Substitutions in a minibinder against an MD-2-related lipid-recognition protein

The target was the MD-2-related lipid-recognition domain-containing protein from Pteriomorphia.

Target sequence: MYRVICIVLMIAFASAQSKLYYEEKERDTIDDETEALMKLLTLNAVPERYRPLQYFQKIGMDIGGRVKSFSWSKCGGSLAEITDMAVTPDPIALPGTLHIQAKGNISATSIDSPLPATLEIKKKAAGVWIKIPCVGDFGSCSYDDFCEILDSVGDCPDPIVSSGLGCNCPFKKGTYNVPSVDIDIPYGFPSGDYNITGTLHYQNQLAACLNLMLTIS

Starting binder sequence: SVPELESLFNRFLELVKNGASILEIIQIIKDVAKAARDAGAPDEDVEYIKFVLVFEFAGSPSGKEQLANQ

The predicted pose of the binder on its target:
């Protein structure tokens, strides 16, 4: 189902099947799904990092308020690793405050800028893992330099400072025990199963990889 | 079936990588949505799948270029 007032400009469907009509034409057999997809594709701006979540809330998707299960594992990396991690409360309530404590090792002499990072978030839908796309830094995004993200965070939590790790590059070789840090999560997420993978690369090698598996309900 | 749905997802990714047109992208998204419905997916899952495929294309190099050229 395709209409374009700019038809005066001889616009083909693919580029111009928009909503401008010179008249109340007899109702075309334009597929409602095609029209909806065209409208979604023509959004020119992602005004906020959380725009996709707000969209899902507006259409009445089930937004979960609890993490029913949570697990983590190392998925590679030769320069840094998480050796232990605990997240409370259990179950985690969303929105809410997470209390995270972790132990880790940095085996490289130094890890510094540039530090490319990736985040891959998959949600299970219709029995398959579907990658959540990157939209306004939300979702499965790539970042040119994680060190720059860290520099933008502002105040480093006291537990991270007292551990000797700090919040800014460079990160030095060592064993770190970070006592509980509080992280506020101001929103819930669509209910379902999530598979989240984060990576850091340094000097063209995989420096760290962490996988999280969780269910939100 | 789930294997058919996974195959269609992979085809979508190849179409995006190869610079498929917006019309081709819409058609493959509809094919994926139909396969999900045929596999018994609830409407919420179908809408979620359509949303993520739209934004996967829109955020791709080809998608950004095609959408900027309107």
């Amino acid at each position: 189902m395709y209409r374009v007032i700019c038809i005066v400009l001889m616009i083909a469907f693919a580029s111009a099947q928009s909503k401008l009509y010179y008249e109340e034409k007899e109702r075309d057999t334009i597929d409602d799904e095609t029209e909806a997809l065209m409208k979604l594709l023509t959004l020119n701006a992602v005004p906020e990092r959380y725009r996709p979540l707000q969209y899902f809330q507006k259409i009445g998707m089930d937004i979960g308020g609890r993490v029913k299960s949570f697990s983590w594992s190392k998925c590679g990396g030769s320069l840094a690793e998480i050796t232990d991690m605990a997240v409370t409360p259990d179950p985690i309530a969303l929105p809410g405050t997470l209390h995270i404590q972790a132990k880790g090792n940095i085996s490289a002499t130094s890890i510094d800028s540039p530090l490319p990072a990736t985040l891959e978030i998959k949600k299970k839908a219709a029995g398959v893992w579907i990658k959540i796309p990157c939209v306004g830094d939300f979702g499965s995004c790539s970042y040119d330099d994680f060190c720059e993200i860290l520099d933008s965070v502002g105040d480093c939590p006291d537990p991270i400072v007292s551990s000797g790790l700090g919040c800014n590059c460079p990160f030095k070789k060592g064993t770190y025990n970070v006592p509980s840090v509080d992280i506020d999560i101001p929103y819930g997420f669509p209910s379902g199963d999530y598979n989240i993978t984060g990576t850091l690369h340094y000097q063209n090698q995989l420096a760290a990889c962490l996988n999280l598996m969780l269910t939100i309900s | 079936s789930v294997p058919e749905l996974e195959s269609l997802f992979n085809r979508f990714l190849e179409l995006v990588k190869n610079g498929a047109s917006i019309l081709e992208i819409i058609q493959i998204i509809k094919d994926v949505a139909k396969a999900a419905r045929d596999a018994g997916a609830p409407d919420e899952d179908v809408e979620y799948i359509k949303f993520v495929l739209v934004f996967e294309f829109a955020g791709s190099p080809s998608g950004k270029e095609q959408l900027a050229n309107q």

All structures and binding effects described here came from computation, and none was measured.

1. With Tyr48Phe included, the binder was predicted to outbind the starting design, and this mutant became the incumbent. The starting binder could not be placed reliably on the target, whereas Phe48, on helix 3, settled against target Phe56, Met61, Lys123, Ala125, Ile130 and Ile132. That pocket is largely nonpolar, so removing the tyrosine hydroxyl probably spared the cost of burying a polar group.

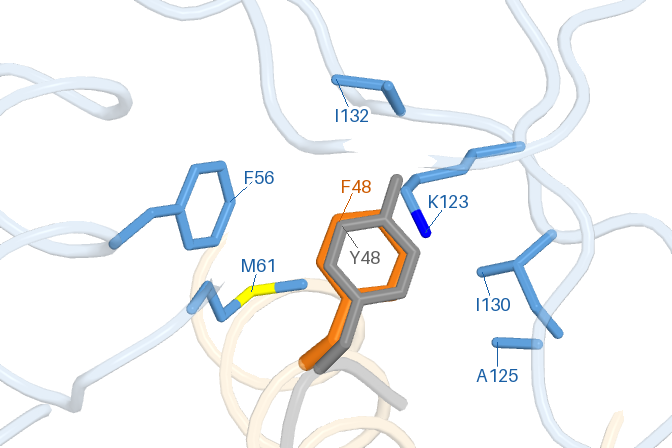
Tyr48Phe, with the old side chain gray, the new one orange, and target Phe56, Met61, Lys123, Ala125, Ile130 and Ile132 blue. Dashes in these pictures mark polar contacts in a single prediction; a bond that most other predictions lack is treated as absent in the text.

2. Relative to the incumbent, Asp45Val greatly weakened the predicted association. Asp45, on helix 3, had rested against target Ala125 and hydrogen-bonded to the backbone of target Ala126. Valine cannot make that bond and is less comfortable in a helix, either of which might explain why the mutant had no dependable binding mode.

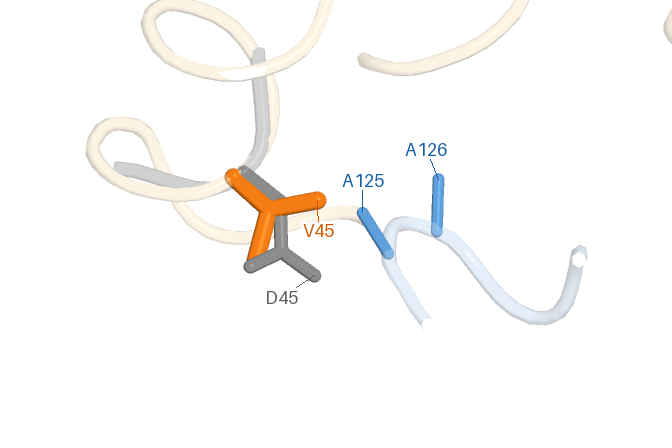
Asp45Val laid onto the earlier design's pose, beside target Ala125 and Ala126.

3. Upon substitution of Phe48Val, the complex was expected to form less readily, so phenylalanine stayed. Of the pocket that had surrounded the ring, valine reached only target Met61. Hydrophobic character alone was apparently insufficient without the bulk to span the site.

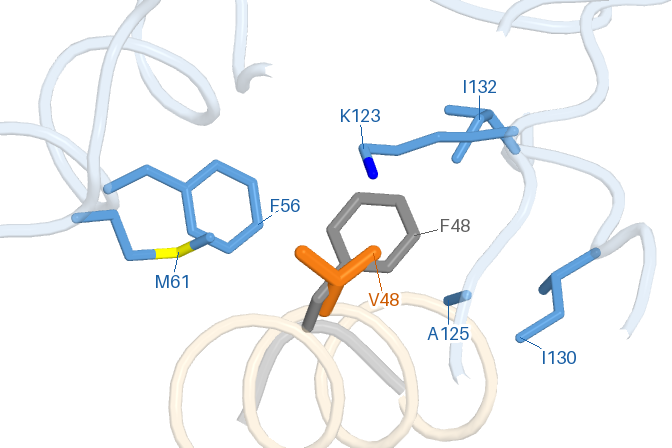
Phe48Val among target Phe56, Met61, Lys123, Ala125, Ile130 and Ile132.

4. Once Phe48Gly was introduced, the binder was predicted to hold the target far more loosely than the incumbent did. No convincing placement remained. Glycine offers nothing to the pocket around target Phe56 and Ile130, and its flexibility may also have unsettled helix 3.

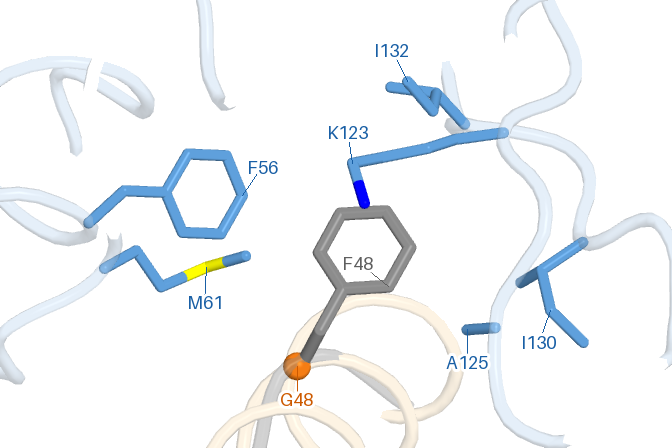
Phe48Gly laid onto the earlier design's pose, with target residues including Phe56, Ile130 and Ile132.

5. For predicted binding, Ala33Leu was beneficial, and it was carried forward. Both side chains, on helix 2, merely grazed target Glu33, while binder Lys50 lost its salt bridge to that residue. The contacts did not explain the gain.

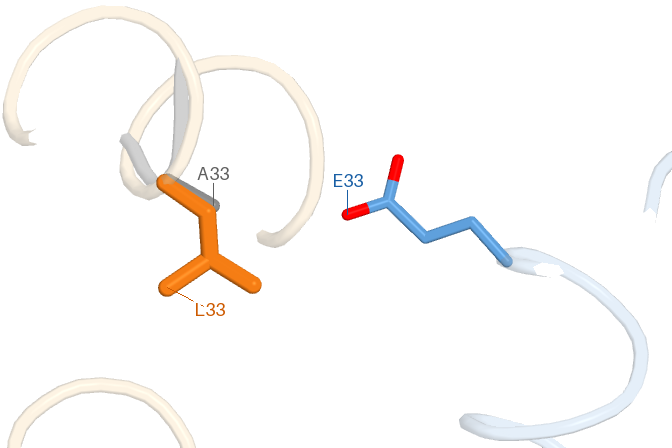
Ala33Leu on the binder, next to target Glu33.

6. The computed affinity of the Phe51Asp mutant was compromised, and the incumbent stood. Phe51, on helix 3, had leaned on target Tyr55 and Phe56, but aspartate found no lasting partner, probably because a short, charged group suits that aromatic surface poorly. Elsewhere, binder Phe55 lost touch with target Tyr50, and binder Val2 met target Gly127.

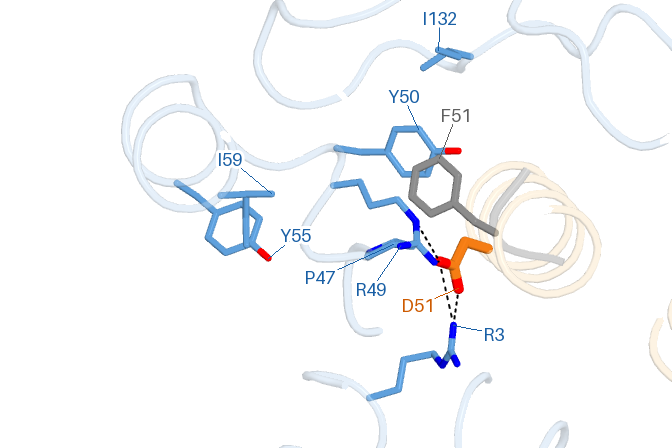
Phe51Asp with nearby target residues, including Tyr50, Tyr55, Ile59 and Ile132.

7. With Val54Asn included, the binder was expected to track the incumbent closely, and valine was retained. Both residues lay against target Leu40 and Leu41, suggesting that this helix 3 site could accept a polar group of similar size. Binder Phe55 again parted from target Tyr50, this time without evident cost.

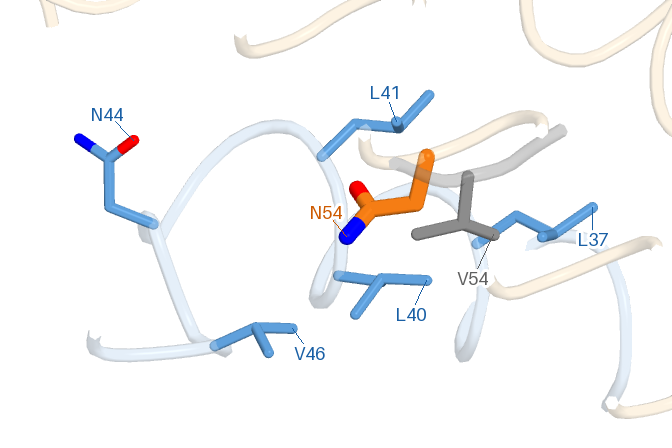
Val54Asn near target Leu37, Leu40, Leu41, Asn44 and Val46.

8. Relative to the incumbent, Glu56Leu sharply weakened the modelled association. Leucine actually sat more closely against target Pro133 than glutamate had, and binder Val2 gained contact with target Gly127, so the packing did not account for the loss. A charged side chain may simply have suited this part of helix 3 better.

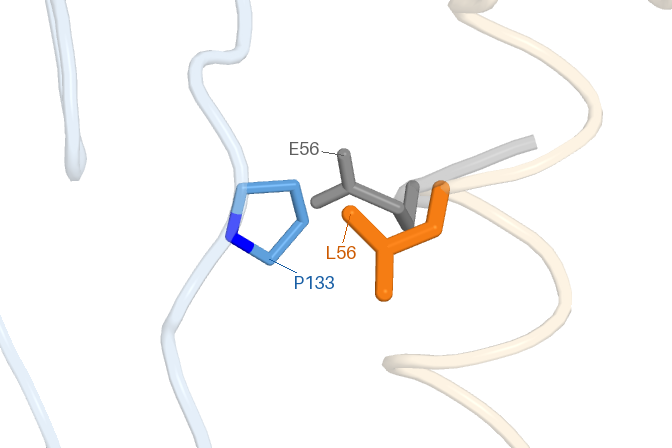
Glu56Leu beside target Pro133.

9. Upon combining Ile26Tyr, Ala41Leu and Phe55Trp, the complex was predicted to form far less readily, and none was kept. In the incumbent, Ile26 on helix 2 had nestled against target Thr34, Leu37, Met38 and Leu41. The binder's loop residue Ala41 had touched target Ala126, and its Phe55, on helix 3, had met target Asn44, Tyr50 and Val135. The mutant had no reliable placement. Every substitution added bulk, making crowding plausible, but none could be blamed individually.

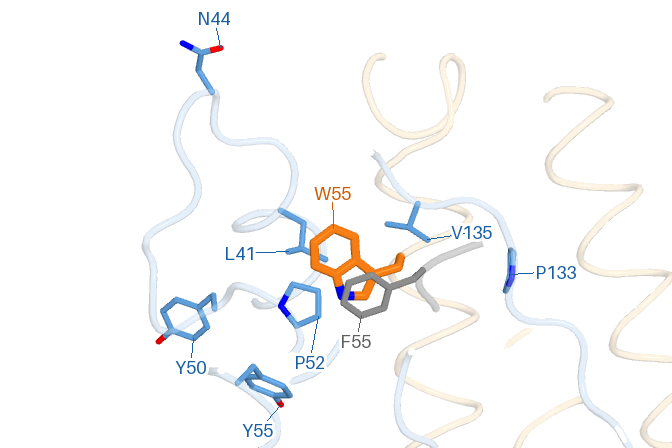
Phe55Trp with target residues including Asn44, Tyr50, Pro133 and Val135.

10. Once Ala36Met was in place, the modelled binder held the target much more loosely than the incumbent did. Methionine, like alanine at this helix 2 position, only brushed target Ala126. However, binder Glu6 lost target Val128 and binder Ala41 lost target Ala126, while binder Ile49 gained target Ile130. The longer side chain may have shifted the binder against that target hairpin.

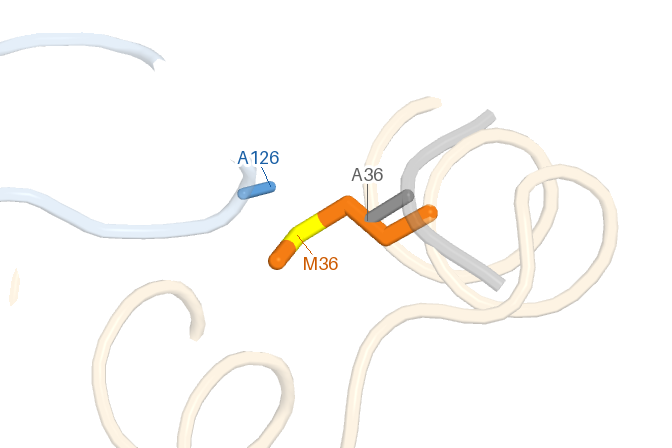
Ala36Met beside target Ala126.

11. For computed binding, Phe55Pro was strongly detrimental, and the incumbent remained. The ring's packing against target Asn44, Tyr50 and Val135 gave way to glancing contact with target Pro133 and Val135. Proline also lacks the amide hydrogen needed for helical hydrogen bonding, so distortion of helix 3 probably compounded the loss.

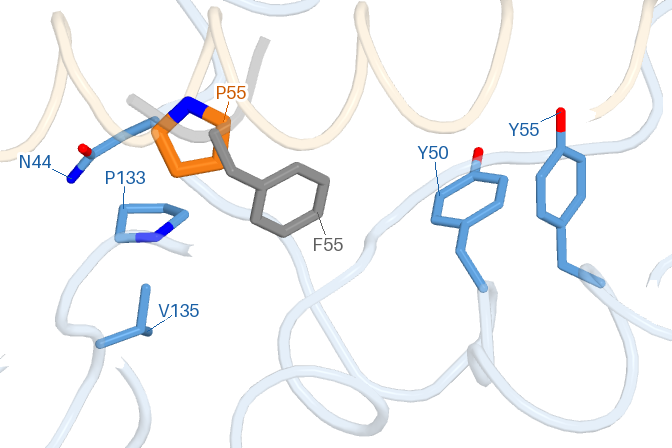
Phe55Pro near target Asn44, Tyr50, Tyr55, Pro133 and Val135.

12. The predicted affinity of the Phe51Leu mutant was essentially unaltered, and it was not taken forward. Leucine preserved the packing against target Tyr55 and Phe56 and also reached target Leu40 and Ile59, although binder Phe55 lost target Tyr50. Set beside the aspartate result, this suggested that position 51 needed a sizeable nonpolar group, with or without a ring.

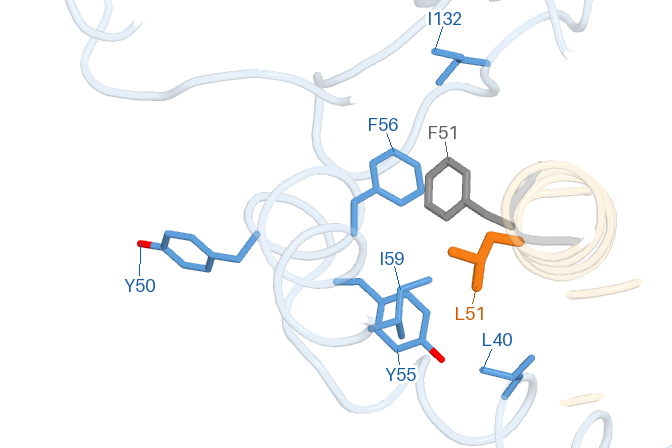
Phe51Leu among target Leu40, Tyr50, Tyr55, Phe56, Ile59 and Ile132.

13. With Val52Ala included, the binder was predicted to outbind the incumbent, which it replaced. Valine, on helix 3, had pressed against target Ile130 and Pro133, whereas alanine only skimmed these and target Lys131. Around it, binder Ile49 now reached target Ile130, binder Phe55 gained target Pro133 while losing target Tyr50, and binder Glu56 formed a salt bridge with target Lys131. Trimming the side chain seemingly let its neighbours settle closer.

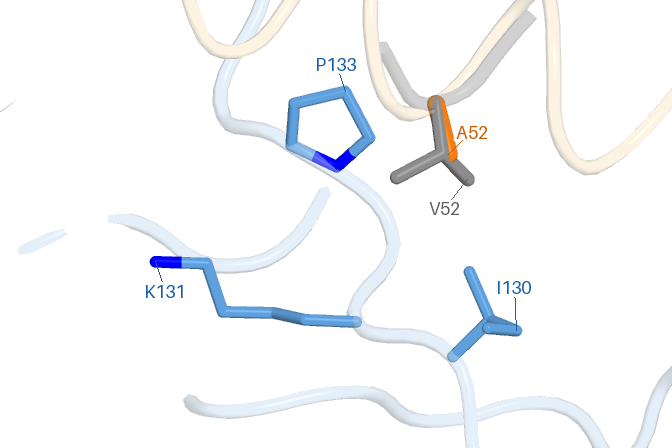
Val52Ala facing target Ile130, Lys131 and Pro133.

14. Once Phe55Val was introduced, the binder was expected to hold the target more loosely, and the substitution was dropped. Phenylalanine had by now been lying against target Val46, Pro133 and Val135, whereas valine met target Tyr50 and Pro133. Binder Glu44 also lost target Met61, and binder Val2 gained target Gly127. Valine's short, branched shape may have fitted both the site and the helix less well.

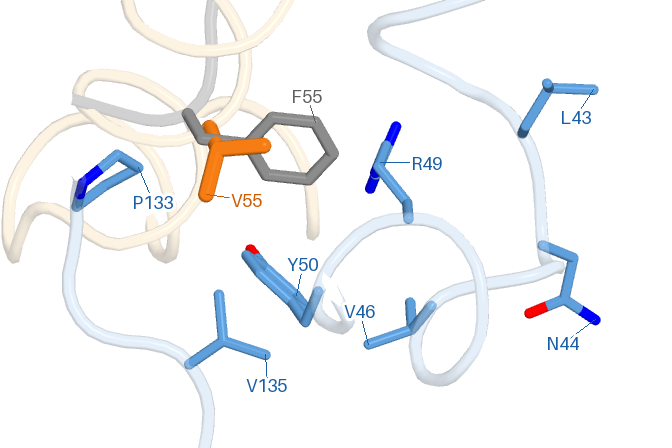
Phe55Val with target residues including Val46, Tyr50, Pro133 and Val135.

15. For predicted binding, the combination of Phe9Tyr, Phe51Met and Phe55Asn was beneficial, and all three passed into the incumbent. Tyr9, on helix 1, kept the ring contact with target Ile130 and added a hydrogen bond to the backbone of target Lys131. Binder Met51 stayed on target Tyr55 but exchanged target Phe56 and Pro133 for Tyr50 and Pro52. Binder Asn55 gave up target Val46, hydrogen-bonded to the backbone of target Tyr50, and lay against target Pro52, Pro133 and Val135. Again binder Val2 gained target Gly127 and binder Glu44 lost target Met61. The new hydrogen bonds were a plausible source of the gain, though no substitution was tested alone.

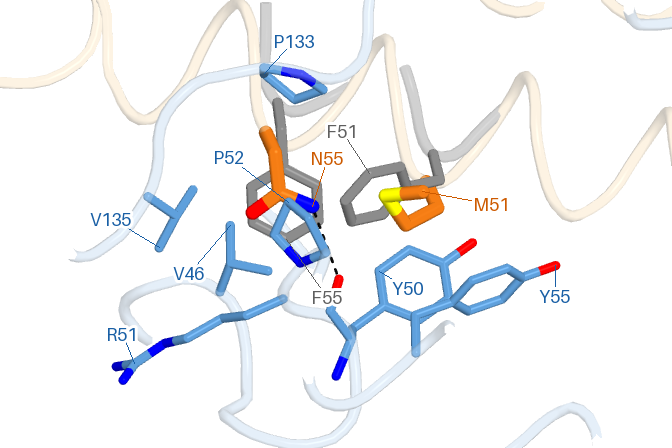
Phe55Asn and Phe51Met with target residues including Tyr50, Pro52, Tyr55, Pro133 and Val135.

16. The computed affinity of the Ser60Arg mutant was about the same as the incumbent's, so serine stayed. Neither residue made persistent contact with the target from this loop. New packing of binder Ile22 on target Leu41, and of binder Asn55 on target Val46, brought no clear advantage.

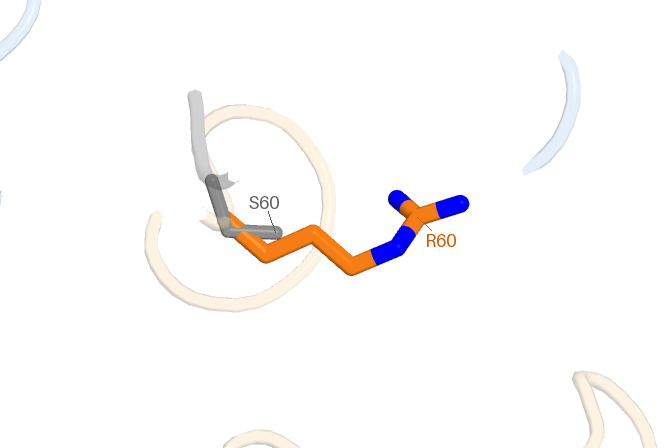
Ser60Arg, with no target residue near enough to be drawn.

17. Relative to the incumbent, Glu6Arg, Lys50Asn and Ala52Lys together severely weakened the predicted association. Glu6, on helix 1, had touched target Val128, and Lys50, on helix 3, had lain along target Leu37 and Tyr50. The mutant could not be positioned with confidence. A lysine at binder position 52 might have crowded target Ile130 and Pro133 and repelled target Lys131, but its effect could not be separated from the others.

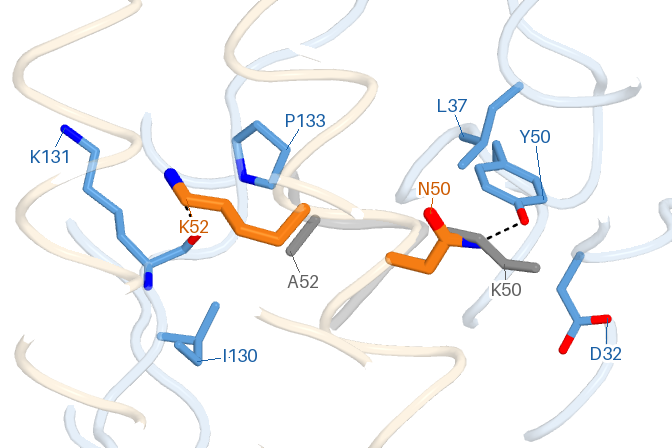
Lys50Asn and Ala52Lys near target Asp32, Leu37, Tyr50, Ile130, Lys131 and Pro133.

18. Upon combining Tyr9Phe, Ile26Val and Phe48Glu, the complex was expected to form far less readily than the incumbent's. Binder Phe9 kept target Ile130 but lost the hydrogen bond to target Lys131, and binder Val26 fell short of target Leu41. Binder Glu48 made a salt bridge with target Lys123 and touched target Met61, but gave up the backbone hydrogen bond to target Tyr55 and most of the ring's packing. Placing a charge in that nonpolar pocket was a likely cost, although the other substitutions may have contributed.

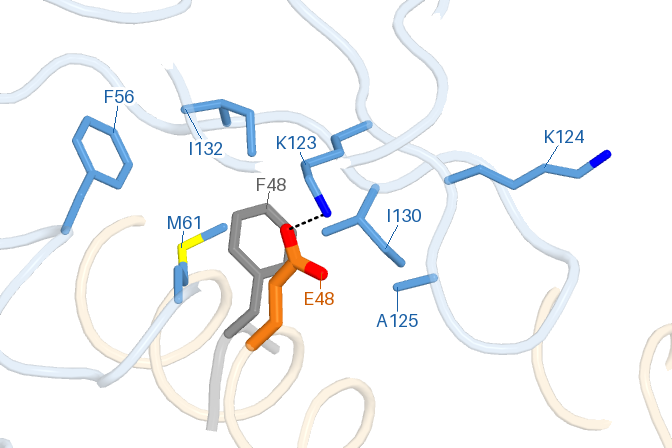
Phe48Glu with target residues including Phe56, Met61, Lys123, Ile130 and Ile132.

The best design overall was mutant 15, carrying Phe9Tyr, Ala33Leu, Tyr48Phe, Phe51Met, Val52Ala and Phe55Asn. It was predicted to bind far better than the starting design, through a confidently modelled interface.

Final binder sequence: SVPELESLYNRFLELVKNGASILEIIQIIKDVLKAARDAGAPDEDVEFIKMALVNEFAGSPSGKEQLANQ

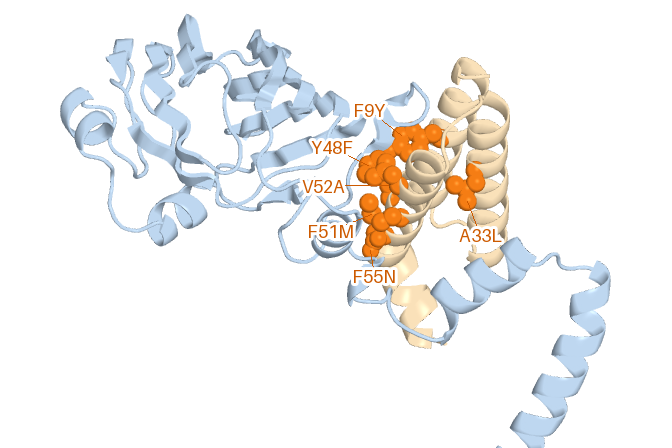
The whole final complex, with the target pale blue, the binder pale orange, and the side chains that differ from the start as orange spheres.

Against this target, the predictions favored an interface centred on binder helix 3. The clearest preferences were phenylalanine at position 48, filling the pocket around target Phe56, Ile130 and Ile132, and aspartate at 45, bonding to the backbone of target Ala126. They also favored a sizeable nonpolar residue at binder position 51, a small one at 52, and glutamate at 56, within reach of target Lys131. Binder Tyr9 and Asn55, both hydrogen-bonded to the target backbone, were favored as a set with Met51. On helix 2, Ile26 covered the target helix around Leu37, though it was never varied alone, and leucine was preferred at binder position 33 for no visible reason.

Binder positions 54 and 60 tolerated the polar replacements tried. The predictions argued against tyrosine or small residues at 48, valine at 45, aspartate at 51, proline or valine at 55, leucine at 56 and methionine at 36. More tentatively, since these came only in combinations, they disfavored charge at 48 or 52 and added bulk at 26, 41 or 55.